The target is a DUF1311 domain-containing protein from Phyllobacterium salinisoli: MMRNATVAGLLFLGVMPALAETNNFDCNNALTQAEMDSCASQAYEAADAELNKVYKQVVAAMQAKDKAGPQANGDSGSALEALRQAQRAWISYRDRQCELAGLEARGGTMEPMLVSSCLARLTRSRTKQLKQILLSSER

The starting binder is a nanobody, numbered sequentially along its chain: QVQLQESGGGLVQPGGSLRLSCAASGSISSIYLVGWYRQPPGKQREWVATILSEGETGYADSVKGRFAISRDNAKNTVYLQMNDLKPEDTAVYYCNALTDKGLSWGQGTQVTVSS

Modelled complex:
Amino acid sequence: MMRNATVAGLLFLGVMPALAETNNFDCNNALTQAEMDSCASQAYEAADAELNKVYKQVVAAMQAKDKAGPQANGDSGSALEALRQAQRAWISYRDRQCELAGLEARGGTMEPMLVSSCLARLTRSRTKQLKQILLSSER
Amino acid sequence: QVQLQESGGGLVQPGGSLRLSCAASGSISSIYLVGWYRQPPGKQREWVATILSEGETGYADSVKGRFAISRDNAKNTVYLQMNDLKPEDTAVYYCNALTDKGLSWGQGTQVTVSS
């Protein structure tokens, strides 16, 4: 929409989180679509937190590799820069792929669940890939 | 910085076993991983095994099935159990630890496999 928050502030007394509800609701008992959307969002948030933890470790590993190797190597530049570029490309891929996953329910109340579930799955897979880099970082 | 102390090297016959230890001290709260490396006589240092802070492990193909890396968090010590040792395993063995400050290395311990 072209409107830039010129709507009366009444709606936005709900400056409340227009987010999926992220309370620690027991997801074994989710019954409504809103509850299922919230649970998928929580799964993604947990996966994202784990990714960020592992990513910091890979950053440290790539920094150590750059310090040990000659910076004058013109072939690859820095290992850290390669990691950052790979991560940016992966984020673009993840977002596009999970848009596809949401297509079954575009515009419906299930769409956030499908998107968030896809995001969680791809994020867990990426974390596994990053751990493999750590396990072989000195090869 | 973290300090690392290797121990457990020595002379062993082919087919024998040794357990190396890498004891960590100092600023140990942010160790991300510990690795074992070896430098055979006249060769470059090569990777042997790694253990992540979460316990996941990786091994070089040449040692898979013979060597096992493990960790005792209470003692801040990482072990390399080496079984079925071969003359080709003769090397100085080093551990390292990766933290947010970079790599720290131990001093090395000699392993010699000979009749």
């Amino acid at each position: 929409m072209m409107r830039n928050a010129t709507v009366a502030g009444l709606l936005f007394l709900g400056v409340m989180p227009a987010l999926a509800e992220t309370n620690n609701f027991d997801c074994n008992n989710a019954l409504t679509q809103a509850e299922m959307d919230s649970c998928a969002s929580q799964a993604y948030e947990a996966a994202d937190a784990e990714l960020n933890k592992v990513y910091k470790q890979v950053v440290a590993a790539m920094q150590a590799k750059d310090k040990a190797g000659p910076q004058a190597n013109g072939d690859s530049g820095s290992a850290l820069e390669a990691l950052r570029q790979a991560q940016r490309a992966w984020i673009s891929y993840r977002d596009r792929q999970c848009e596809l996953a949401g297509l079954e329910a575009r515009g419906g109340t299930m769409e956030p669940m499908l998107v968030s579930s896809c995001l969680a799955r791809l994020t867990r897979s990426r974390t596994k890939q990053l751990k493999q880099i750590l396990l072989s970082s000195e090869r | 910085q973290v300090q690392l102390q290797e121990s457990g090297g020595g002379l062993v016959q082919p087919g024998g076993s040794l357990r190396l230890s890498c004891a960590a001290s100092g600023s140990i709260s942010s160790i991300y991983l510990v690795g074992w490396y070896r430098q055979p006589p006249g060769k470059q240092r090569e990777w042997v095994a790694t253990i992540l802070s979460e316990g996941e492990t990786g091994y070089a193909d040449s040692v898979k099935g013979r060597f096992a890396i493990s960790r005792d968090n209470a003692k801040n010590t990482v072990y390399l159990q080496m079984n079925d040792l071969k003359p080709e395993d003769t090397a100085v063995y080093y551990c390292n630890a990766l933290t947010d400050k970079g790599l720290s290395w131990g001093q090395g311990t000699q392993v010699t496999v000979s009749s």

The site is mostly helical, with one target stretch running from Glu50 to Ala64 and another from Lys131 to Ser137, followed by Glu138 and Arg139 in a loop. It offers small nonpolar surfaces, exposed leucines and several charged side chains. All structures and outcomes here are computed, with no affinity measured.

Round 1 puts serine in place of Tyr32 and tryptophan in place of Leu33, both in the binder's CDR1. In this model, the pair appears to leave the binder worse at binding. Tyr32 lies against the target's Gln57 and Ala60, and Leu33 against its Leu134, but the variant has no reliable pose. Serine may cover too little, or tryptophan may crowd its neighbours.

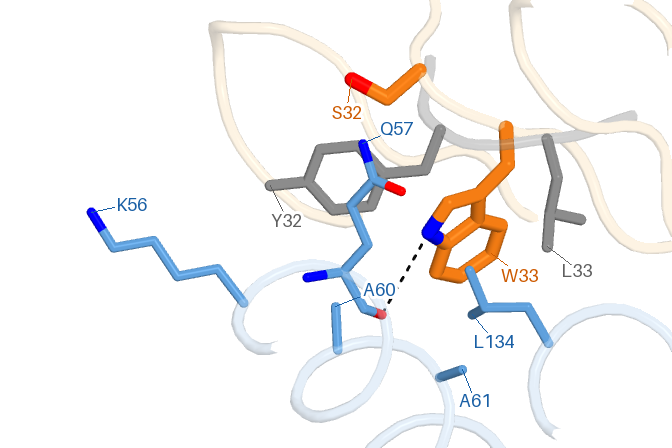
Ser32 and Trp33 with target Gln57, Ala60 and Leu134, with old side chains gray, new ones orange and target residues blue. Throughout, dashed lines are the polar contacts of just the one model drawn; the description keeps to bonds found in a majority of the models.

Round 2 tries glutamine in place of Tyr32 and methionine in place of CDR3's Leu98. The predicted verdict is a large loss. Both original residues rest on the target's Ala60, and Leu98 also covers its Ala61. The variant cannot be placed confidently, but a polar amide and a more flexible chain may make a poorer cover for these alanines.

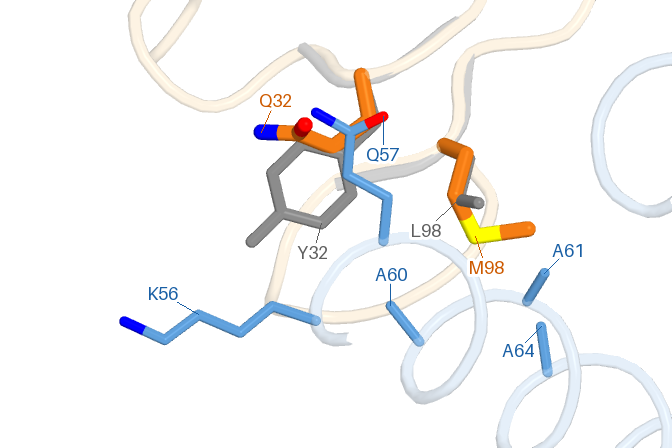
Gln32 and Met98 overlaid on the earlier pose, with target Gln57, Ala60 and Ala61.

In round 3, glycine in place of Tyr32 and arginine in place of CDR2's Glu54 are predicted to reduce binding sharply. Glu54 forms salt bridges with the target's Lys53 and Lys131, although it also sits near the like-charged Glu50. No dependable pose emerges. Arginine would bring positive charge to those lysines, while glycine removes the packing side chain altogether.

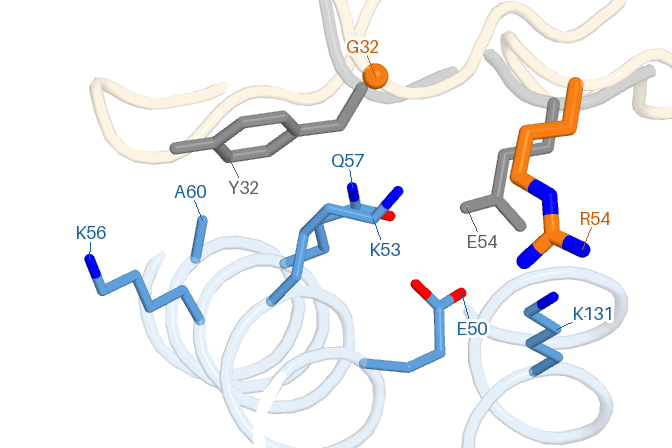
Gly32 and Arg54 overlaid on the earlier pose, with target Lys53, Gln57 and Lys131.

Round 4 stays in CDR2, with asparagine in place of Glu54, aspartate in place of Glu56 and threonine in place of Gly58. With these, the binder is predicted to fall far behind the best design so far. Both glutamates pair with the target's Lys131, and Gly58 grazes its Leu135. Shortening both and neutralizing one could weaken that pairing, though the uncertain pose leaves the cause open.

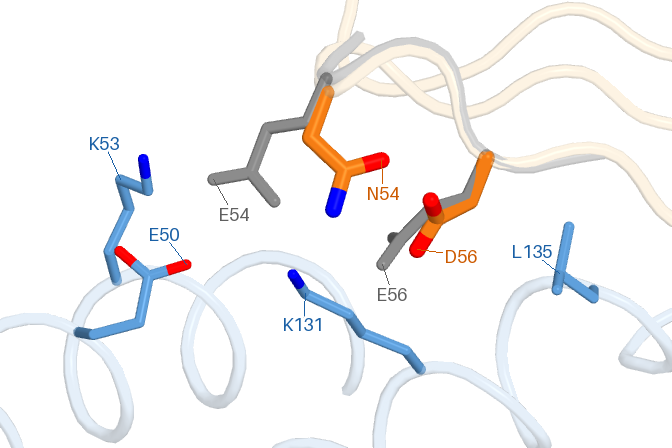
Asn54 and Asp56 overlaid on the earlier pose, with target Lys53 and Lys131.

Round 5 brings tyrosine in place of Glu54, valine in place of Thr57 and methionine in place of Leu103. The modelled binder appears much worse at binding and has no settled pose. Originally, Thr57 only brushes the target's Leu135, and CDR3's Leu103 rests on its Ala64. A bulky ring replacing the acid beside the target's lysines is a plausible culprit.

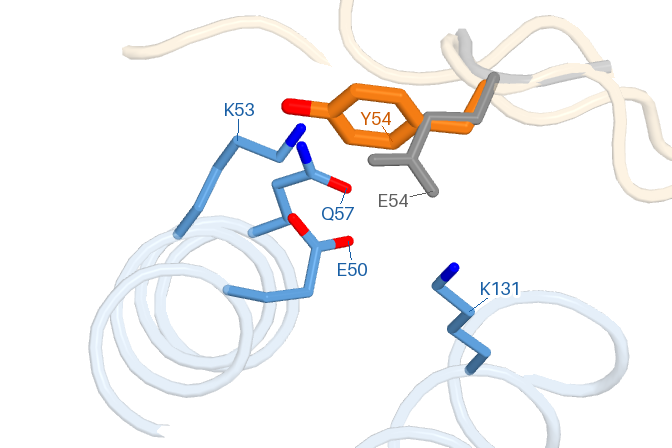
Tyr54 overlaid on the earlier pose, with target Glu50, Lys53 and Lys131.

Round 6 tests arginine in place of Leu52 and leucine in place of Thr99. The computed verdict is a heavy loss, without a trustworthy pose. Thr99 hardly reaches the target's Ala60, whereas Leu52 in CDR2 nestles against its Lys131, Leu134 and Leu135. A positive charge among two leucines and a lysine seems the likelier problem.

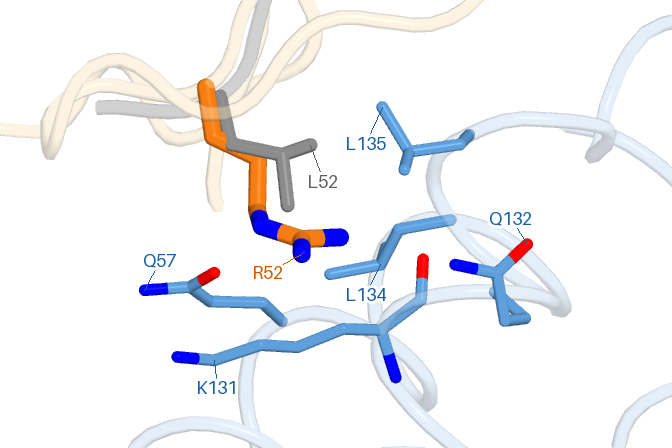
Arg52 overlaid on the earlier pose, with target Lys131, Leu134 and Leu135.

In round 7, methionine in place of Tyr32 and arginine in place of Leu33 boost predicted binding. Met32 keeps the packing on the target's Gln57 and Ala60, so an aromatic ring seems dispensable there. Arg33 trades packing on the target's Leu134 for a hydrogen bond to its backbone. Carbonyls near a helix end often lack partners, which may suit arginine's long reach. The edits share the credit, and both carry forward.

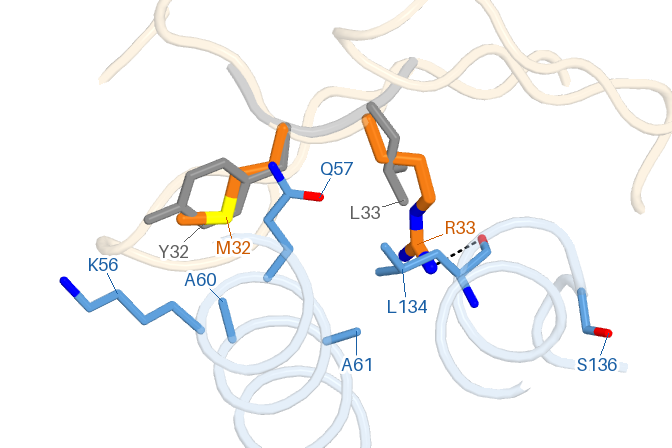
Met32 and Arg33 with target Gln57, Ala60 and Leu134.

Round 8 puts aspartate in place of both Met32 and Glu56. The binder is predicted to underperform the best design so far by a wide margin, and its pose is unresolved. Asp56 retains the charge that pairs with the target's Lys131. Asp32, however, would put a carboxylate where methionine covers the target's Gln57 and Ala60, probably the costlier change.

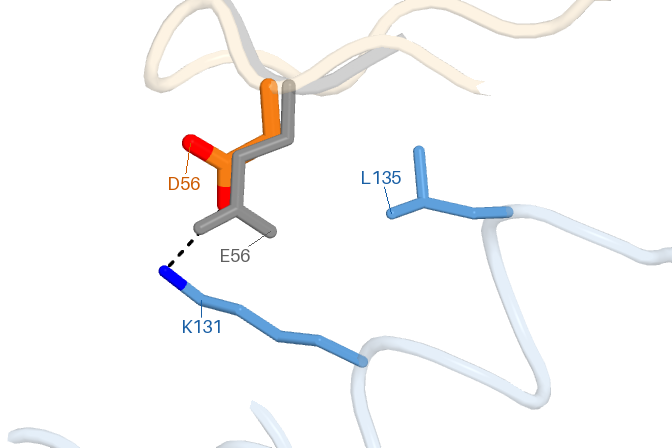
Asp56 with target Lys131 and Leu135.

Round 9 combines tyrosine in place of Glu54 with glutamate in place of Gly58. In this model, they appear to leave binding far weaker, with no convincing pose. Tyrosine cannot keep Glu54's salt bridge to the target's Lys53, and glutamate adds bulk and charge where glycine skims its Leu135. Either could be responsible.

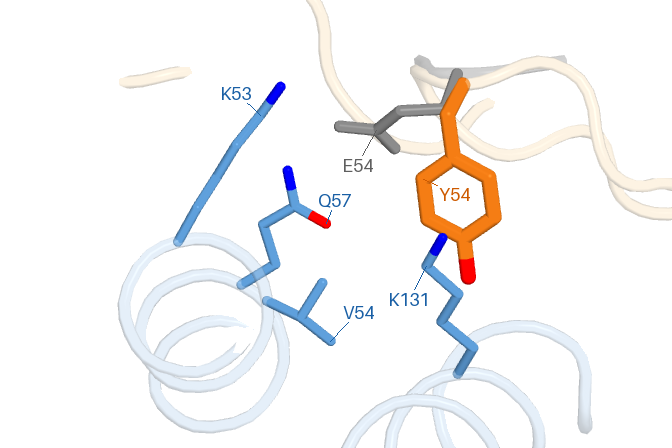
Tyr54 overlaid on the earlier pose, with target Lys53, Gln57 and Lys131.

Round 10 has threonine in place of Leu52 and tyrosine in place of Leu98. The prediction is a large loss, and the binder's position is uncertain. Threonine may be too short and polar to span the target's Lys131, Leu134 and Leu135, while tyrosine may be too large over its Ala60 and Ala61.

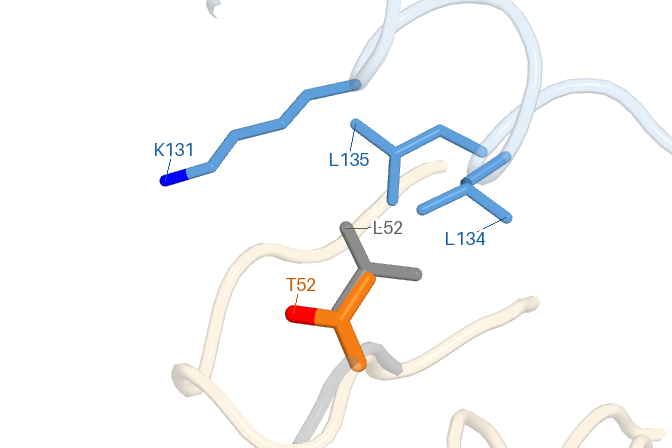
Thr52 overlaid on the earlier pose, with target Lys131, Leu134 and Leu135.

In round 11, arginine in place of Thr50 and aspartate in place of Glu56 are expected to reduce binding greatly. No reliable pose remains to inspect. Thr50 in CDR2 sits against the target's Leu135, where a long, charged side chain could be hard to accommodate. That looks more disruptive than shortening the acid beside the target's Lys131.

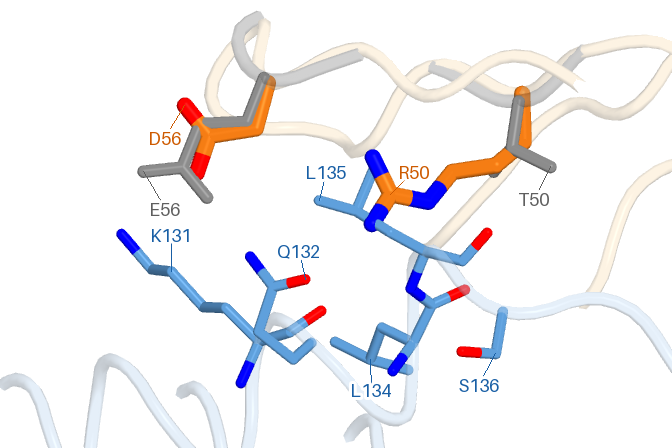
Arg50 and Asp56 overlaid on the earlier pose, with target Lys131 and Leu135.

Round 12 puts leucine in place of Arg33, isoleucine in place of Thr57 and glycine in place of Asp100. The binder is predicted to roughly match the best design so far, and the edits are not kept. Leu33 gives up the backbone hydrogen bond but packs on the target's Leu134 and Arg139, while Ile57 and Gly100 make only glancing contact. In the framework, Tyr37 gains a hydrogen bond to the target's Arg139, and Trp47 gains packing on its Leu135 and Ser136. These contacts may offset the lost bond.

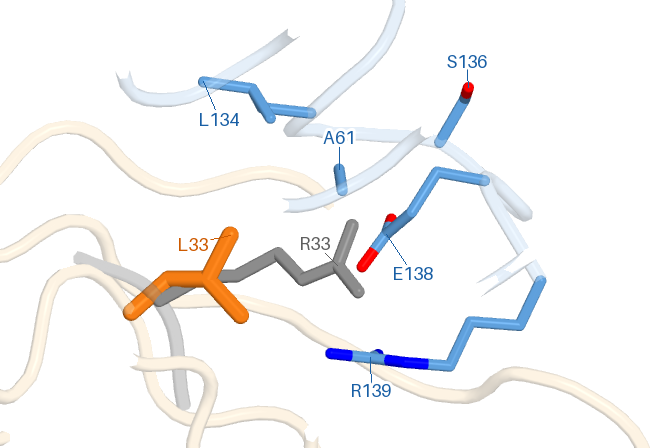
Leu33 with target Leu134 and Arg139.

Round 13 uses glutamine in place of Glu54 and aspartate in place of Glu56. In this model, they appear to leave the binder better at binding, and both are kept. Gln54 gives up the salt bridge to the target's Lys53, but escapes the like charge of its Glu50 and hydrogen-bonds to its Gln57. Asp56 preserves the packing and salt bridge with the target's Lys131, which suggests the accompanying edits drove the earlier losses involving it.

Elsewhere, the binder's Ser53 gains a hydrogen bond to the target's Gln57, Arg33 gains one to its Ser137, and Tyr37 packs on its Glu138, while Trp47 loses contact with Ser137. The predicted gain may come from this wider adjustment.

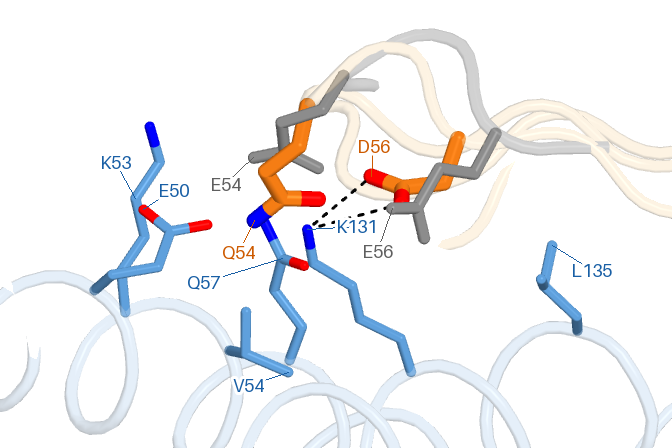
Gln54 and Asp56 with target Glu50, Lys53, Gln57 and Lys131.

Round 14 tries aspartate in place of Arg33, methionine in place of Asp56 and tyrosine in place of Thr57. The computed verdict is a severe loss, with no credible pose. Arg33 by now hydrogen-bonds to the target's Leu134 backbone and Ser137 and forms a salt bridge with its Glu138, which aspartate would probably repel. Met56 also forfeits the salt bridge to the target's Lys131, and Tyr57 adds bulk near its Leu135.

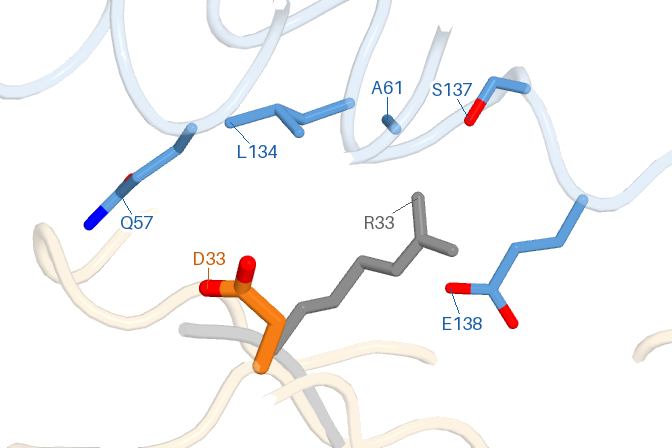
Asp33 overlaid on the earlier pose, with target Leu134, Ser137 and Glu138.

In round 15, glycine in place of Arg33 and tryptophan in place of Tyr59 reduce predicted binding. The binder adopts a different pose, in which Gly33 loses arginine's polar contacts and merely grazes the target's Leu135. Neither residue at binder position 59 makes lasting contact, so the missing side chain at 33 is the likelier cause.

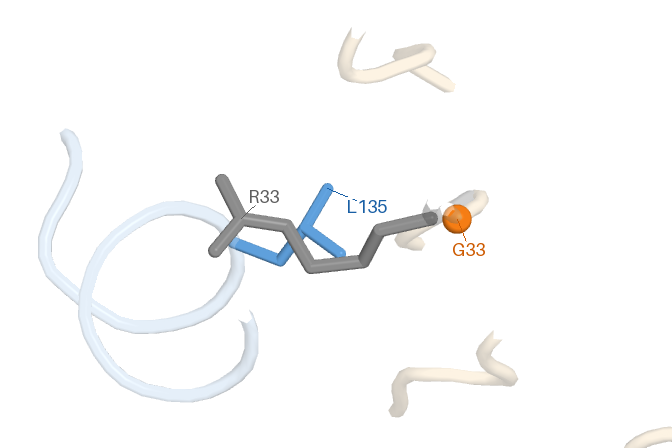
Gly33 with target Leu135, with the old binder overlaid on the new pose.

Round 16 brings phenylalanine in place of Met32, alanine in place of Gly58 and glutamine in place of Asn96. With these, the binder is predicted to outperform the best design so far, and all are kept. Phe32 covers the target's Gln57 and Ala60 with a more rigid side chain, and Ala58 turns a glancing contact with its Leu135 into real packing. Gln96, like the asparagine, only brushes the target's Glu138. Improved nonpolar contact is a reasonable explanation, though no edit is isolated.

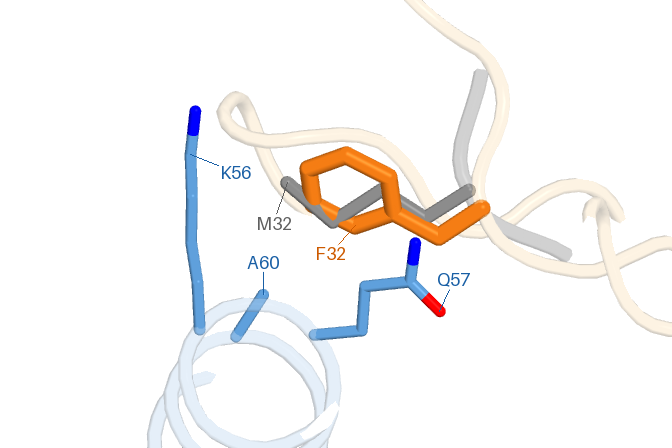
Phe32 with target Lys56, Gln57 and Ala60.

That design is the overall best, predicted to bind far better than the start, with moderate confidence in its interface: QVQLQESGGGLVQPGGSLRLSCAASGSISSIFRVGWYRQPPGKQREWVATILSQGDTAYADSVKGRFAISRDNAKNTVYLQMNDLKPEDTAVYYCQALTDKGLSWGQGTQVTVSS

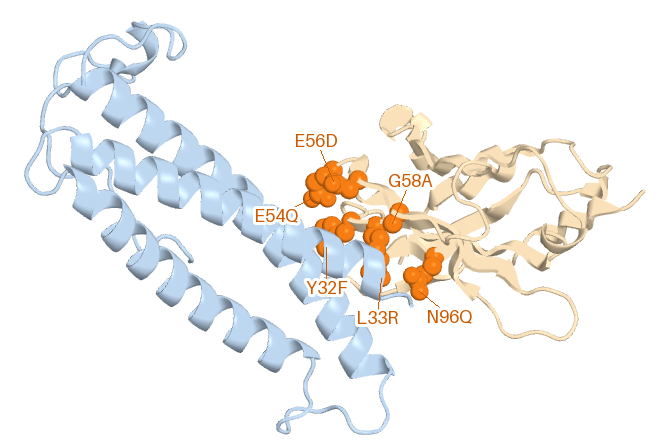
The final complex, with the target pale blue, the binder pale orange and side chains that differ from the start as orange spheres.

For this target, the predictions favor nonpolar packing flanked by well-placed polar groups. Over the target's Gln57, Ala60, Ala61 and Ala64, they favor a sizeable hydrophobic residue at binder position 32, such as phenylalanine or methionine, with Leu98 and Leu103 alongside. Around its Leu134 and Leu135, they favor the binder's Leu52 with compact Thr50 and Ala58. Arginine at binder position 33 engages the target's helix end and Glu138, although leucine is tolerated in one combination, and framework Tyr37 and Trp47 cover the adjoining loop. The binder's Ser53 and Gln54 supply hydrogen bonds to the target's Gln57, and an acid at 56 pairs with its Lys131.

Since every edit comes with others, the warnings are inferences. On the binder, the predictions argue against small or strongly polar residues at 32, glycine, aspartate or tryptophan at 33, arginine at 50, 52 or 54, asparagine or tyrosine at 54, and replacing Leu52 or Leu98.